Minibinder design against an abortive infection protein-like C-terminal domain-containing protein

Sequence of the bacterial target: MLNEELYVQIESMKNLLISRATGGKESNVEFTTLRKLILDNQAIEALLPTFIKTCSTLEQFWGFISCKYNTYADRRDYLNQEFQLLINFVERSLSSPADEIITEGLQKIDITHIQSTWEKALERRNSDPEGAITIARTLLETVCKHILDDMEISYDDNADFPKLYRETAKRLNIAPSQHSEKILKQIFSGCVSIIEGLGSLRNSLSDSHGKGKNYIKPEPTHAALAVNLSGTLASYLLMTWESQKTQSDLNNNY

Sequence of the starting binder: DEEEKRRERQEELDELMEKLYKNIKKYLKALKQLKEAAEEMEEADDDDDGDDDDKEEAEKEIEKLKKKLDELAEKLDKIMAKILKLMFQ

Folding the sequences together gives this model.
Amino acid sequence: MLNEELYVQIESMKNLLISRATGGKESNVEFTTLRKLILDNQAIEALLPTFIKTCSTLEQFWGFISCKYNTYADRRDYLNQEFQLLINFVERSLSSPADEIITEGLQKIDITHIQSTWEKALERRNSDPEGAITIARTLLETVCKHILDDMEISYDDNADFPKLYRETAKRLNIAPSQHSEKILKQIFSGCVSIIEGLGSLRNSLSDSHGKGKNYIKPEPTHAALAVNLSGTLASYLLMTWESQKTQSDLNNNY
Amino acid sequence: DEEEKRRERQEELDELMEKLYKNIKKYLKALKQLKEAAEEMEEADDDDDGDDDDKEEAEKEIEKLKKKLDELAEKLDKIMAKILKLMFQ
């Protein structure tokens, strides 16, 4: 679970290890206590620096870091760098302005299956990054299908997202050529490419299983980006569609 | 007047959309470079265990690209938040 207590535990571990690596005396009991708490958190497992997993005592950590770098400055820089990804991820999860705005906006639009898909993506981005990236793509497809269904427009259920988007954009009258339309098309295509590119990372890592390093696989930070991109684009499509429905309703009443 | 406010909001949104696109392109480029660096690391690890300089150089490139992707993701998140605020205000 991602919360302020986890953030404090991670910062405490970083500071403890930096102090030890730079000549300080630190408690092995404090290290092993923090290590257990951090390792028990499945949400951050993919982001943990390797030495958290491989060094079960401060003595083992000292042997690792002192052999890797000769100067205190280099050890400090390395440790700061290794923890930065994890710290950024936890900070972003605690106070992501995009998450809150998207969630509130989708609640106002009040479409149950879209809200459910978004909530599922949020819940899984930490514990199931590959699944969350898949849900991010599904969210975009679900929004396009919802809009086309509301307009009573047929589409191929097997159509990929680019086809669904093109039809949806056409029907929302986003399609006529203008500078803004070109940029929007490029943004949607680029976001799909990011989502697909992040989703395919694991395929390149299957052959490195037994070698001890996995440099590329979908991680919670990748899932967070994919989910936020999908949520932002979904919000844009839904707000455009709602704006047209509101205009149509006013015309009918007059 | 409200029509002028709508035009100003649309212009701001268009500028943010262009900025979003530019940073999406940077992210895709860095992501492609990361995949290529990982493939090179995998080849070096398989061919020769004795060449630590090649492995260390590949690891540095991968770490540099991961950091760049992280910086771009933070920038994308900030741009998206501004776009969302305009859409839901």
């Amino acid at each position: 679970m991602l919360n302020e207590e986890l953030y404090v535990q991670i910062e405490s571990m970083k500071n403890l290890l930096i102090s030890r690596a730079t000549g300080g005396k630190e408690s092995n009991v404090e290290f092993t206590t923090l290590r257990k708490l951090i390792l028990d958190n499945q949400a951050i497992e993919a982001l943990l620096p390797t030495f958290i997993k491989t060094c079960s005592t401060l003595e083992q950590f000292w042997g690792f870091i002192s052999c890797k770098y000769n100067t205190y400055a280099d050890r400090r820089d390395y440790l700061n760098q290794e923890f930065q990804l994890l710290i950024n991820f936890v900070e972003r999860s605690l106070s992501s302005p995009a998450d809150e705005i998207i969630t509130e906006g989708l609640q106002k639009i009040d479409i149950t299956h879209i809200q459910s898909t978004w909530e599922k993506a949020l819940e899984r981005r930490n514990s199931d990054p590959e699944g969350a990236i898949t849900i991010a793509r599904t969210l975009l497809e679900t929004v396009c299908k919802h809009i086309l269904d509301d307009m009573e427009i047929s589409y191929d259920d097997n159509a990929d997202f680019p086809k669904l988007y093109r039809e949806t954009a056409k029907r929302l009258n986003i399609a006529p050529s203008q500078h803004s339309e070109k940029i929007l098309k490029q943004i949607f295509s680029g976001c799909v490419s990011i989502i697909e590119g992040l989703g395919s990372l694991r395929n390149s890592l299957s052959d490195s299983h037994g070698k001890g390093k996995n440099y590329i696989k979908p991680e919670p930070t990748h899932a967070a980006l994919a989910v936020n991109l999908s949520g932002t684009l979904a919000s844009y499509l839904l707000m455009t569609w709602e704006s047209q429905k509101t205009q149509s309703d006013l015309n009918n009443n007059y | 007047d409200e029509e002028e406010k709508r035009r100003e909001r649309q212009e701001e949104l268009d500028e943010l959309m262009e900025k979003l696109y530019k940073n999406i392109k940077k992210y895709l480029k860095a992501l492609k470079q990361l995949k290529e660096a990982a493939e090179e690391m995998e080849e070096a690890d398989d061919d020769d265990d004795g060449d630590d300089d090649d492995k260390e150089e590949a690891e540095k490139e991968i770490e540099k690209l991961k950091k760049k992707l992280d910086e771009l993701a933070e920038k994308l998140d900030k741009i998206m938040a501004k776009i969302l605020k305009l859409m839901f205000q």

All structures and binding outcomes described here were computed by a predictive model rather than measured.

Round 1 made the substitutions Met17Lys, Leu28Gln and Phe88Leu in the starting binder, which served as the template (the best design so far). Met17 had lain against target Leu184, Ile187 and Tyr236, Leu28 against target Gly190, Ser193 and Ile194, and Phe88 against target Ile101, Gly105, Ser235 and Met239. The variant's predicted hold on the target was weaker, so the template stayed. Lys17 reached only target Ile187, Leu88 kept only target Ile101 and Met239, and Gln28 hydrogen-bonded to target Ser193. That bond probably could not repay the lost nonpolar contact.

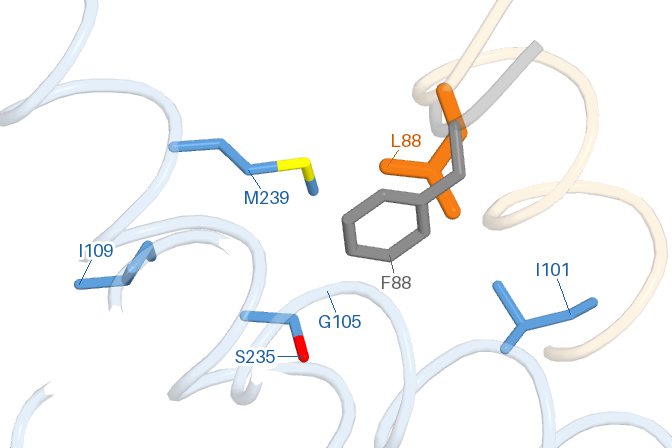
Phe88Leu beside target Ile101, Gly105, Ser235 and Met239, with the old side chain gray, the new one orange and target residues blue. The close-ups each come from a single predicted structure, whose polar contacts are dashed; some don't hold up in repeat predictions, and the text doesn't count them.

Round 2 combined Tyr21His, Tyr27Val and Met80His. In the first helix, Tyr21 had touched target Gln186 and Ile187, and Tyr27 target Ile194 and Leu225. In the second, Met80 had met target Asn228, Leu229 and Thr232. The complex was predicted to be far less stable. The new residues kept those neighbors, and His21 added a hydrogen bond to target Gln186, but binder Lys35 lost its bonds to target Gly197 and Ser200. Smaller or more polar side chains may have covered this largely nonpolar surface less well.

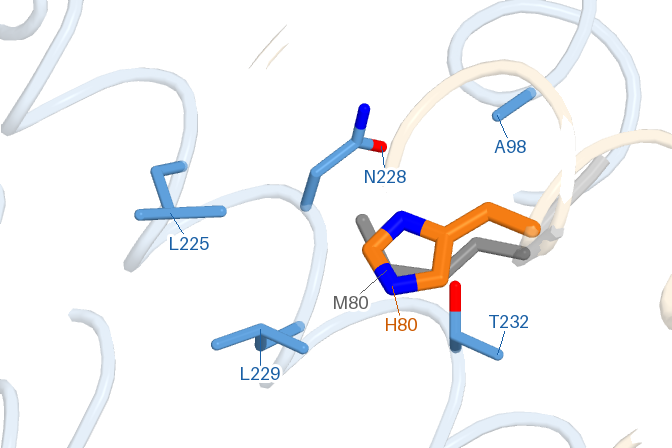
Met80His with target Asn228, Leu229 and Thr232.

Round 3 tested Leu76Lys, at a second-helix residue that had rested on target Leu225. Predicted binding went down sharply. Lys76 still reached that leucine, but binder Lys35 lost its bond to the backbone of target Gly197, and binder Ala81 left target Pro97. The likely cost was a charge placed against nonpolar surface with no partner to offset it.

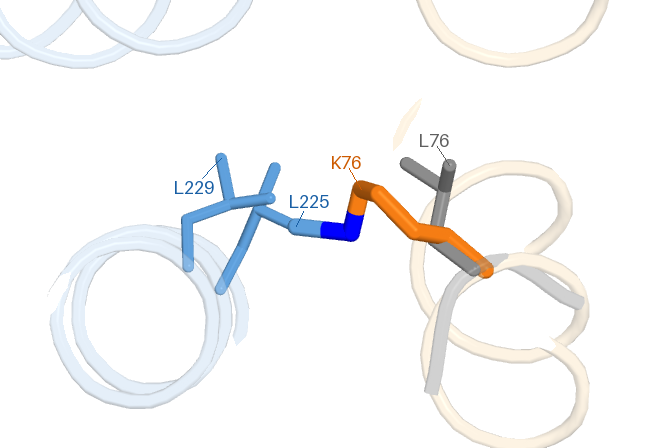
Leu76Lys with target Leu225 and Leu229.

Round 4 introduced Leu34Tyr, Leu84Tyr and Lys85Tyr. Leu34 had touched target Ile216, Leu84 had sat among target Ala98, Ile101, Ile102 and Thr232, and Lys85 had lain along target Ile101. The modelled hold on the target was much weaker. Tyr34 and Tyr85 made no lasting target contact, while Tyr84 left target Ala98 and hydrogen-bonded to target Gly231 and Thr232. Its ring may have been too large for the site, although the other losses could also have mattered.

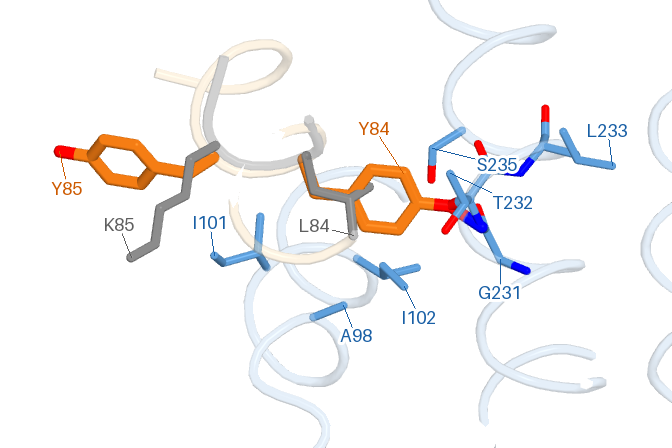
Leu84Tyr and Lys85Tyr with target Ala98, Ile101, Ile102, Gly231 and Thr232.

Round 5 made Glu59Lys, Glu74Ile and Leu84Asn. Glu59 had only grazed target Lys213 and Tyr215, and Glu74 target Asn88 and Arg92, while Leu84 occupied its pocket beside target Ile101 and Ile102. The complex was expected to be about as stable as before, and the template was kept. Lys59 had no persistent partner, and Ile74 merely brushed target Glu91. Asn84 stayed against both target isoleucines and hydrogen-bonded to target Thr232, suggesting that a polar residue of roughly leucine's size could fit if it found a partner.

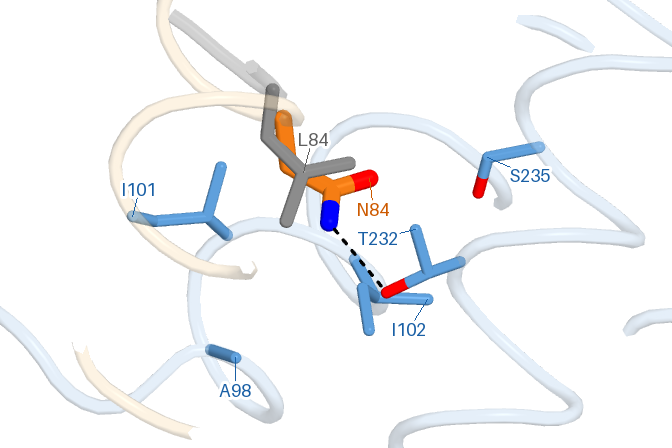
Leu84Asn with target Ile101, Ile102 and Thr232.

Round 6 combined Tyr21Trp, Lys66Gln and Leu76Ile. Tyr21 had contacted target Gln186 and Ile187, Lys66 had hydrogen-bonded to the backbone of target Tyr215, and Leu76 had touched target Leu225. Binding was predicted to go down. Trp21 and Ile76 kept the same neighbors, but Gln66 lost the backbone bond, and binder Lys35 came away from target Gly197. A shorter reach at position 66 or altered branching at 76 could have been responsible.

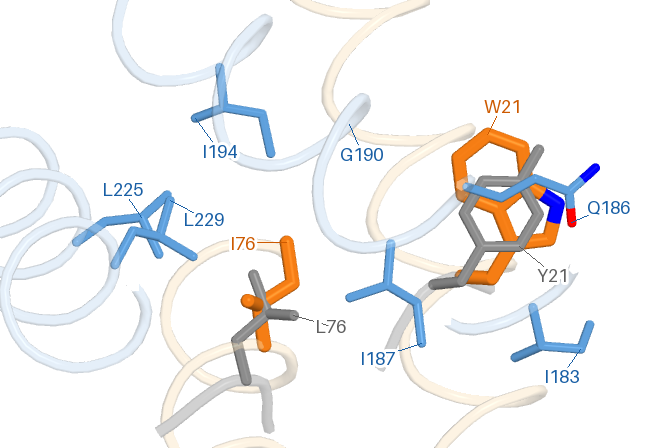
Tyr21Trp and Leu76Ile with target Gln186, Ile187 and Leu225.

Round 7 tested Gln10Arg, early in the first helix, where the glutamine had made no stable target contact. The predicted hold was essentially unchanged, and the template stayed. Arg10 found no partner either, so its charge presumably had little to act on.

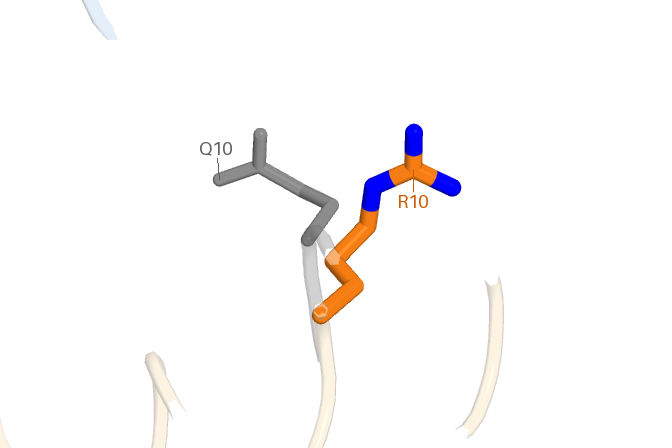
Gln10Arg, with no target residue near enough to draw.

Round 8 applied Tyr21Trp alone, replacing the ring that lay against target Gln186 and Ile187. The complex was predicted to be more stable, and this variant became the template. Trp21 kept those contacts and hydrogen-bonded to target Gln186. Elsewhere, binder Glu42 gained a bond to target Ser204, and binder Asp70 met target Thr221. The indole probably helped by offering a broad nonpolar face along with a hydrogen-bond donor. The loss in round 6 therefore seemed to stem from the accompanying substitutions.

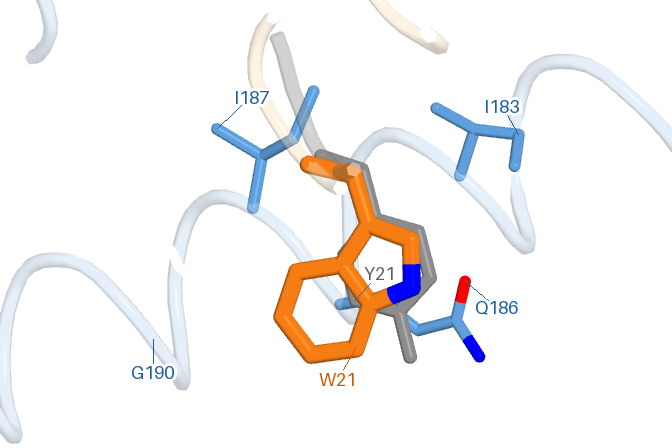
Tyr21Trp with target Ile183, Gln186, Ile187 and Gly190.

Round 9 made Leu28Thr, where the leucine had lain across target Ser193 and Ile194. Computed binding went down. Thr28 only skimmed target Gly190 and Ile194, and the contacts newly gained by binder Glu42 and Asp70 disappeared. Threonine was probably too short and polar to cover this stretch of target helix.

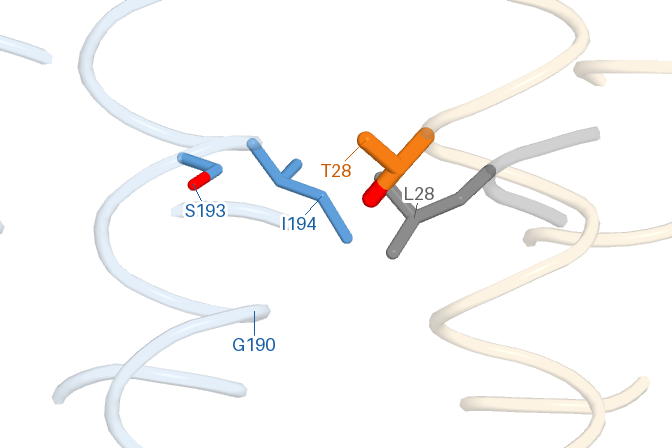
Leu28Thr with target Gly190, Ser193 and Ile194.

Round 10 joined Leu28Thr to Asp46Asn and Glu71Lys. Leu28 had touched target Ser193 and Ile194, whereas neither acidic residue had a consistent target contact. The variant's hold was predicted to be weaker. Thr28 again made only marginal contact, Asn46 brushed target Lys211, and Lys71 stayed clear of the target. The peripheral charge changes apparently failed to make up for the missing leucine.

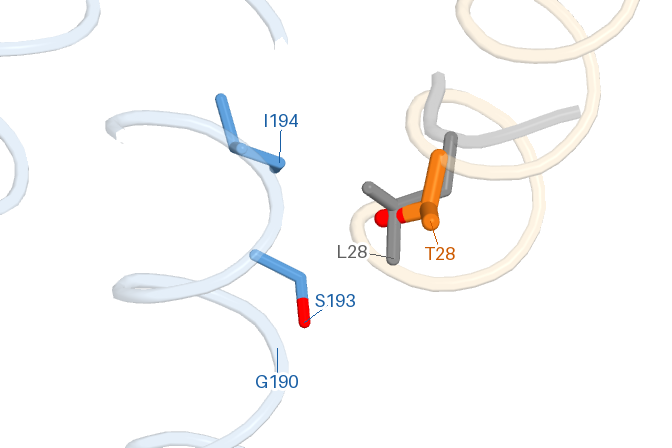
Leu28Thr, from the three-substitution variant, with target Gly190, Ser193 and Ile194.

Round 11 introduced Glu15Ala, Asp45Glu and Ala73Glu. Glu15 had lacked a regular target partner, Asp45 had formed a salt bridge with target Lys213 and a hydrogen bond with target Tyr215, and Ala73 had touched target Leu225. The modelled complex was less stable. Ala15 remained out of contact, and Glu73 added a hydrogen bond to target Thr221. Glu45 held target Tyr215 but lost the salt bridge, while binder Asp14 lost its bond to target Ser180. These losses may have outweighed the new bond, but no single substitution could be blamed.

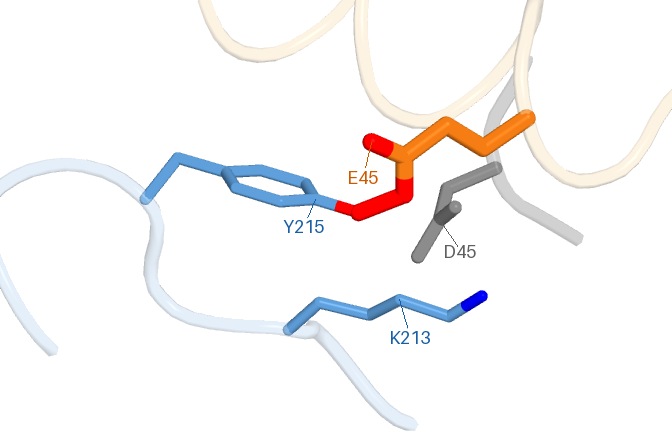
Asp45Glu with target Lys213 and Tyr215.

Round 12 tested Leu31Val, at a residue that had sat over target Gly197. Binding was expected to go down. Val31 still touched the glycine, but binder Lys35 lost its backbone bond there, and binder Ala38 left target Ile216, despite some new contacts elsewhere. Glycine offers no side chain to meet the binder, so leucine's extra length probably filled the space better.

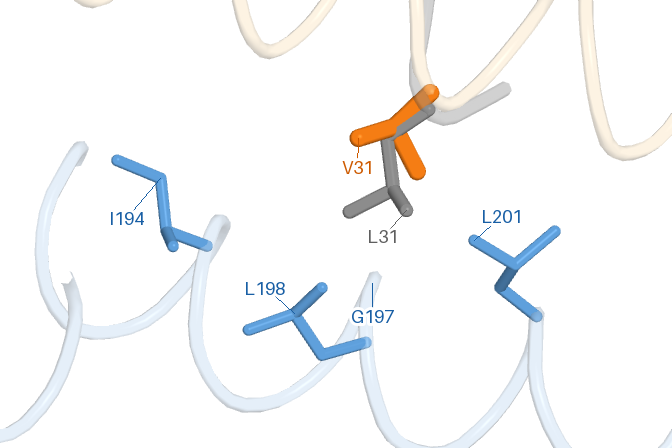
Leu31Val with target Ile194, Gly197, Leu198 and Leu201.

Round 13 made Leu84Ala, replacing the residue nestled among target Ala98, Ile101, Ile102 and Thr232. The predicted hold on the target was weaker. Ala84 reached only target Ile101, and its methyl group likely left much of the pocket empty.

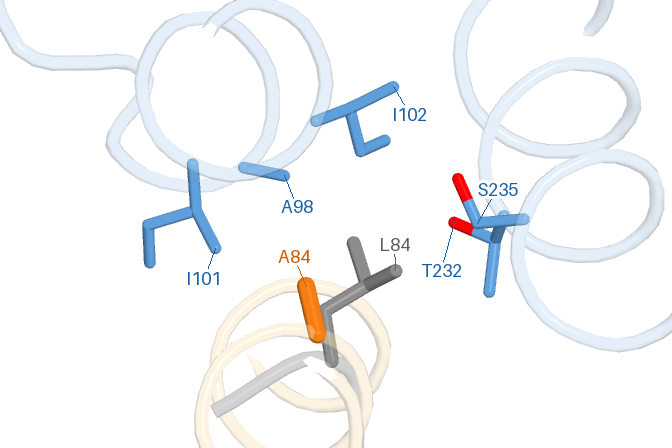
Leu84Ala with target Ala98, Ile101, Ile102 and Thr232.

Round 14 tried Leu84Phe, at the same leucine between target Ala98, Ile101, Ile102 and Thr232. The complex was computed to be far less stable. Phe84 traded target Ala98 for target Ser235, which binder Met87 no longer touched. Together with the tyrosine, asparagine and alanine variants, this suggested that size mattered more than hydrophobicity here, with aromatic rings too bulky.

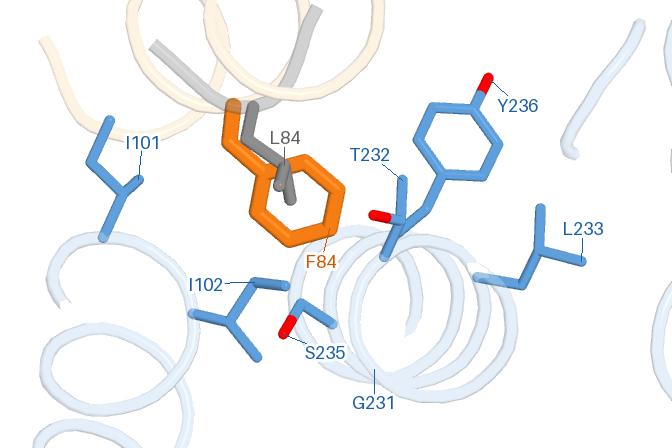
Leu84Phe with target Ile101, Ile102, Thr232 and Ser235.

Round 15 combined Glu42Ala, Ala73Glu and Ala81Leu. Glu42 had hydrogen-bonded to target Ser204 and the backbone of target Leu205. Ala73 had touched target Leu225, and Ala81 target Pro97 and Ala98. Predicted binding went up, and the variant became the template. Ala42 gave up the hydrogen bonds and lay against target Leu205 and Tyr215. Glu73 kept its neighbor and formed a salt bridge with target Arg92, and Leu81 set a larger nonpolar group against target Pro97 and Ala98. Any of these could have helped. Glu73 had also appeared in round 11, without that bridge, so its own contribution remained uncertain.

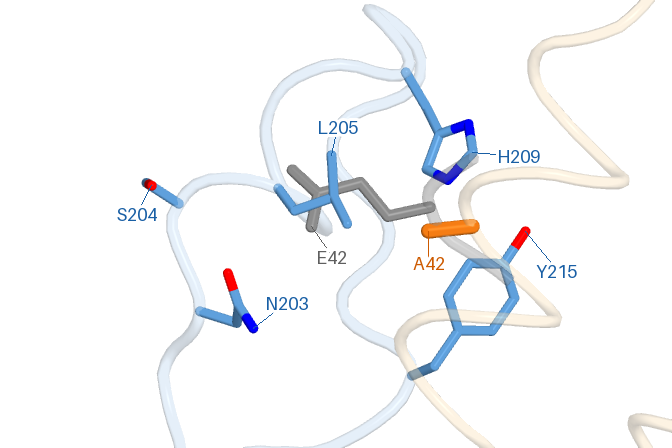
Glu42Ala with target Ser204, Leu205 and Tyr215.

The best design overall carried Tyr21Trp, Glu42Ala, Ala73Glu and Ala81Leu. It was predicted to bind far better than the starting binder, with a confidently modelled interface.

Final binder sequence: DEEEKRRERQEELDELMEKLWKNIKKYLKALKQLKEAAEEMAEADDDDDGDDDDKEEAEKEIEKLKKKLDELEEKLDKIMLKILKLMFQ

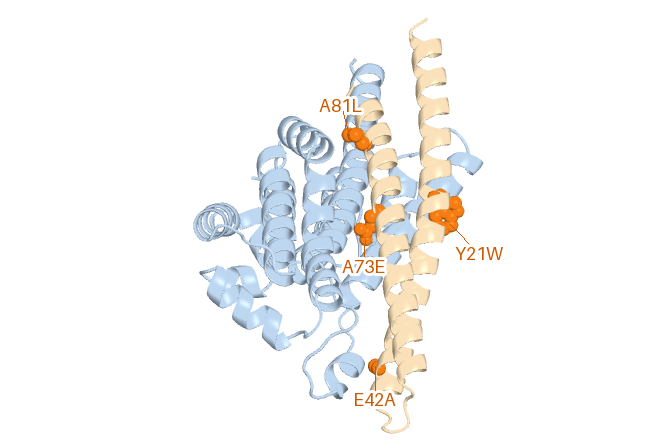
The final complex, with the target pale blue, the binder pale orange and the side chains that differ from the start shown as orange spheres.

Overall, the predictions favored two binder helices covering a mostly nonpolar target surface with closely fitted side chains. On the first helix, they favored tryptophan at 21, against target Gln186 and Ile187, and leucines at 28 and 31, long enough to cover target Ile194 and Gly197. On the second, they favored a nonpolar residue at 76, against target Leu225, and a leucine-sized one at 84, beside target Ile101 and Ile102. Binder Met17, Tyr27, Met80 and Phe88 extended this surface, though they were only ever changed in groups.

Around that core, the best model had hydrogen bonds from binder Asp14, Glu18, Lys35 and Asp45 to target Ser180, His179, Ser200 and Tyr215, respectively, and a salt bridge from binder Glu73 to target Arg92. Binder Ala42, Glu73 and Leu81 were supported only as a set. The predictions argued against a lysine at 76, short side chains at 28 and 31, and either alanine or an aromatic ring at 84. They also gave no reason to accept a new hydrogen bond at the expense of a close nonpolar fit.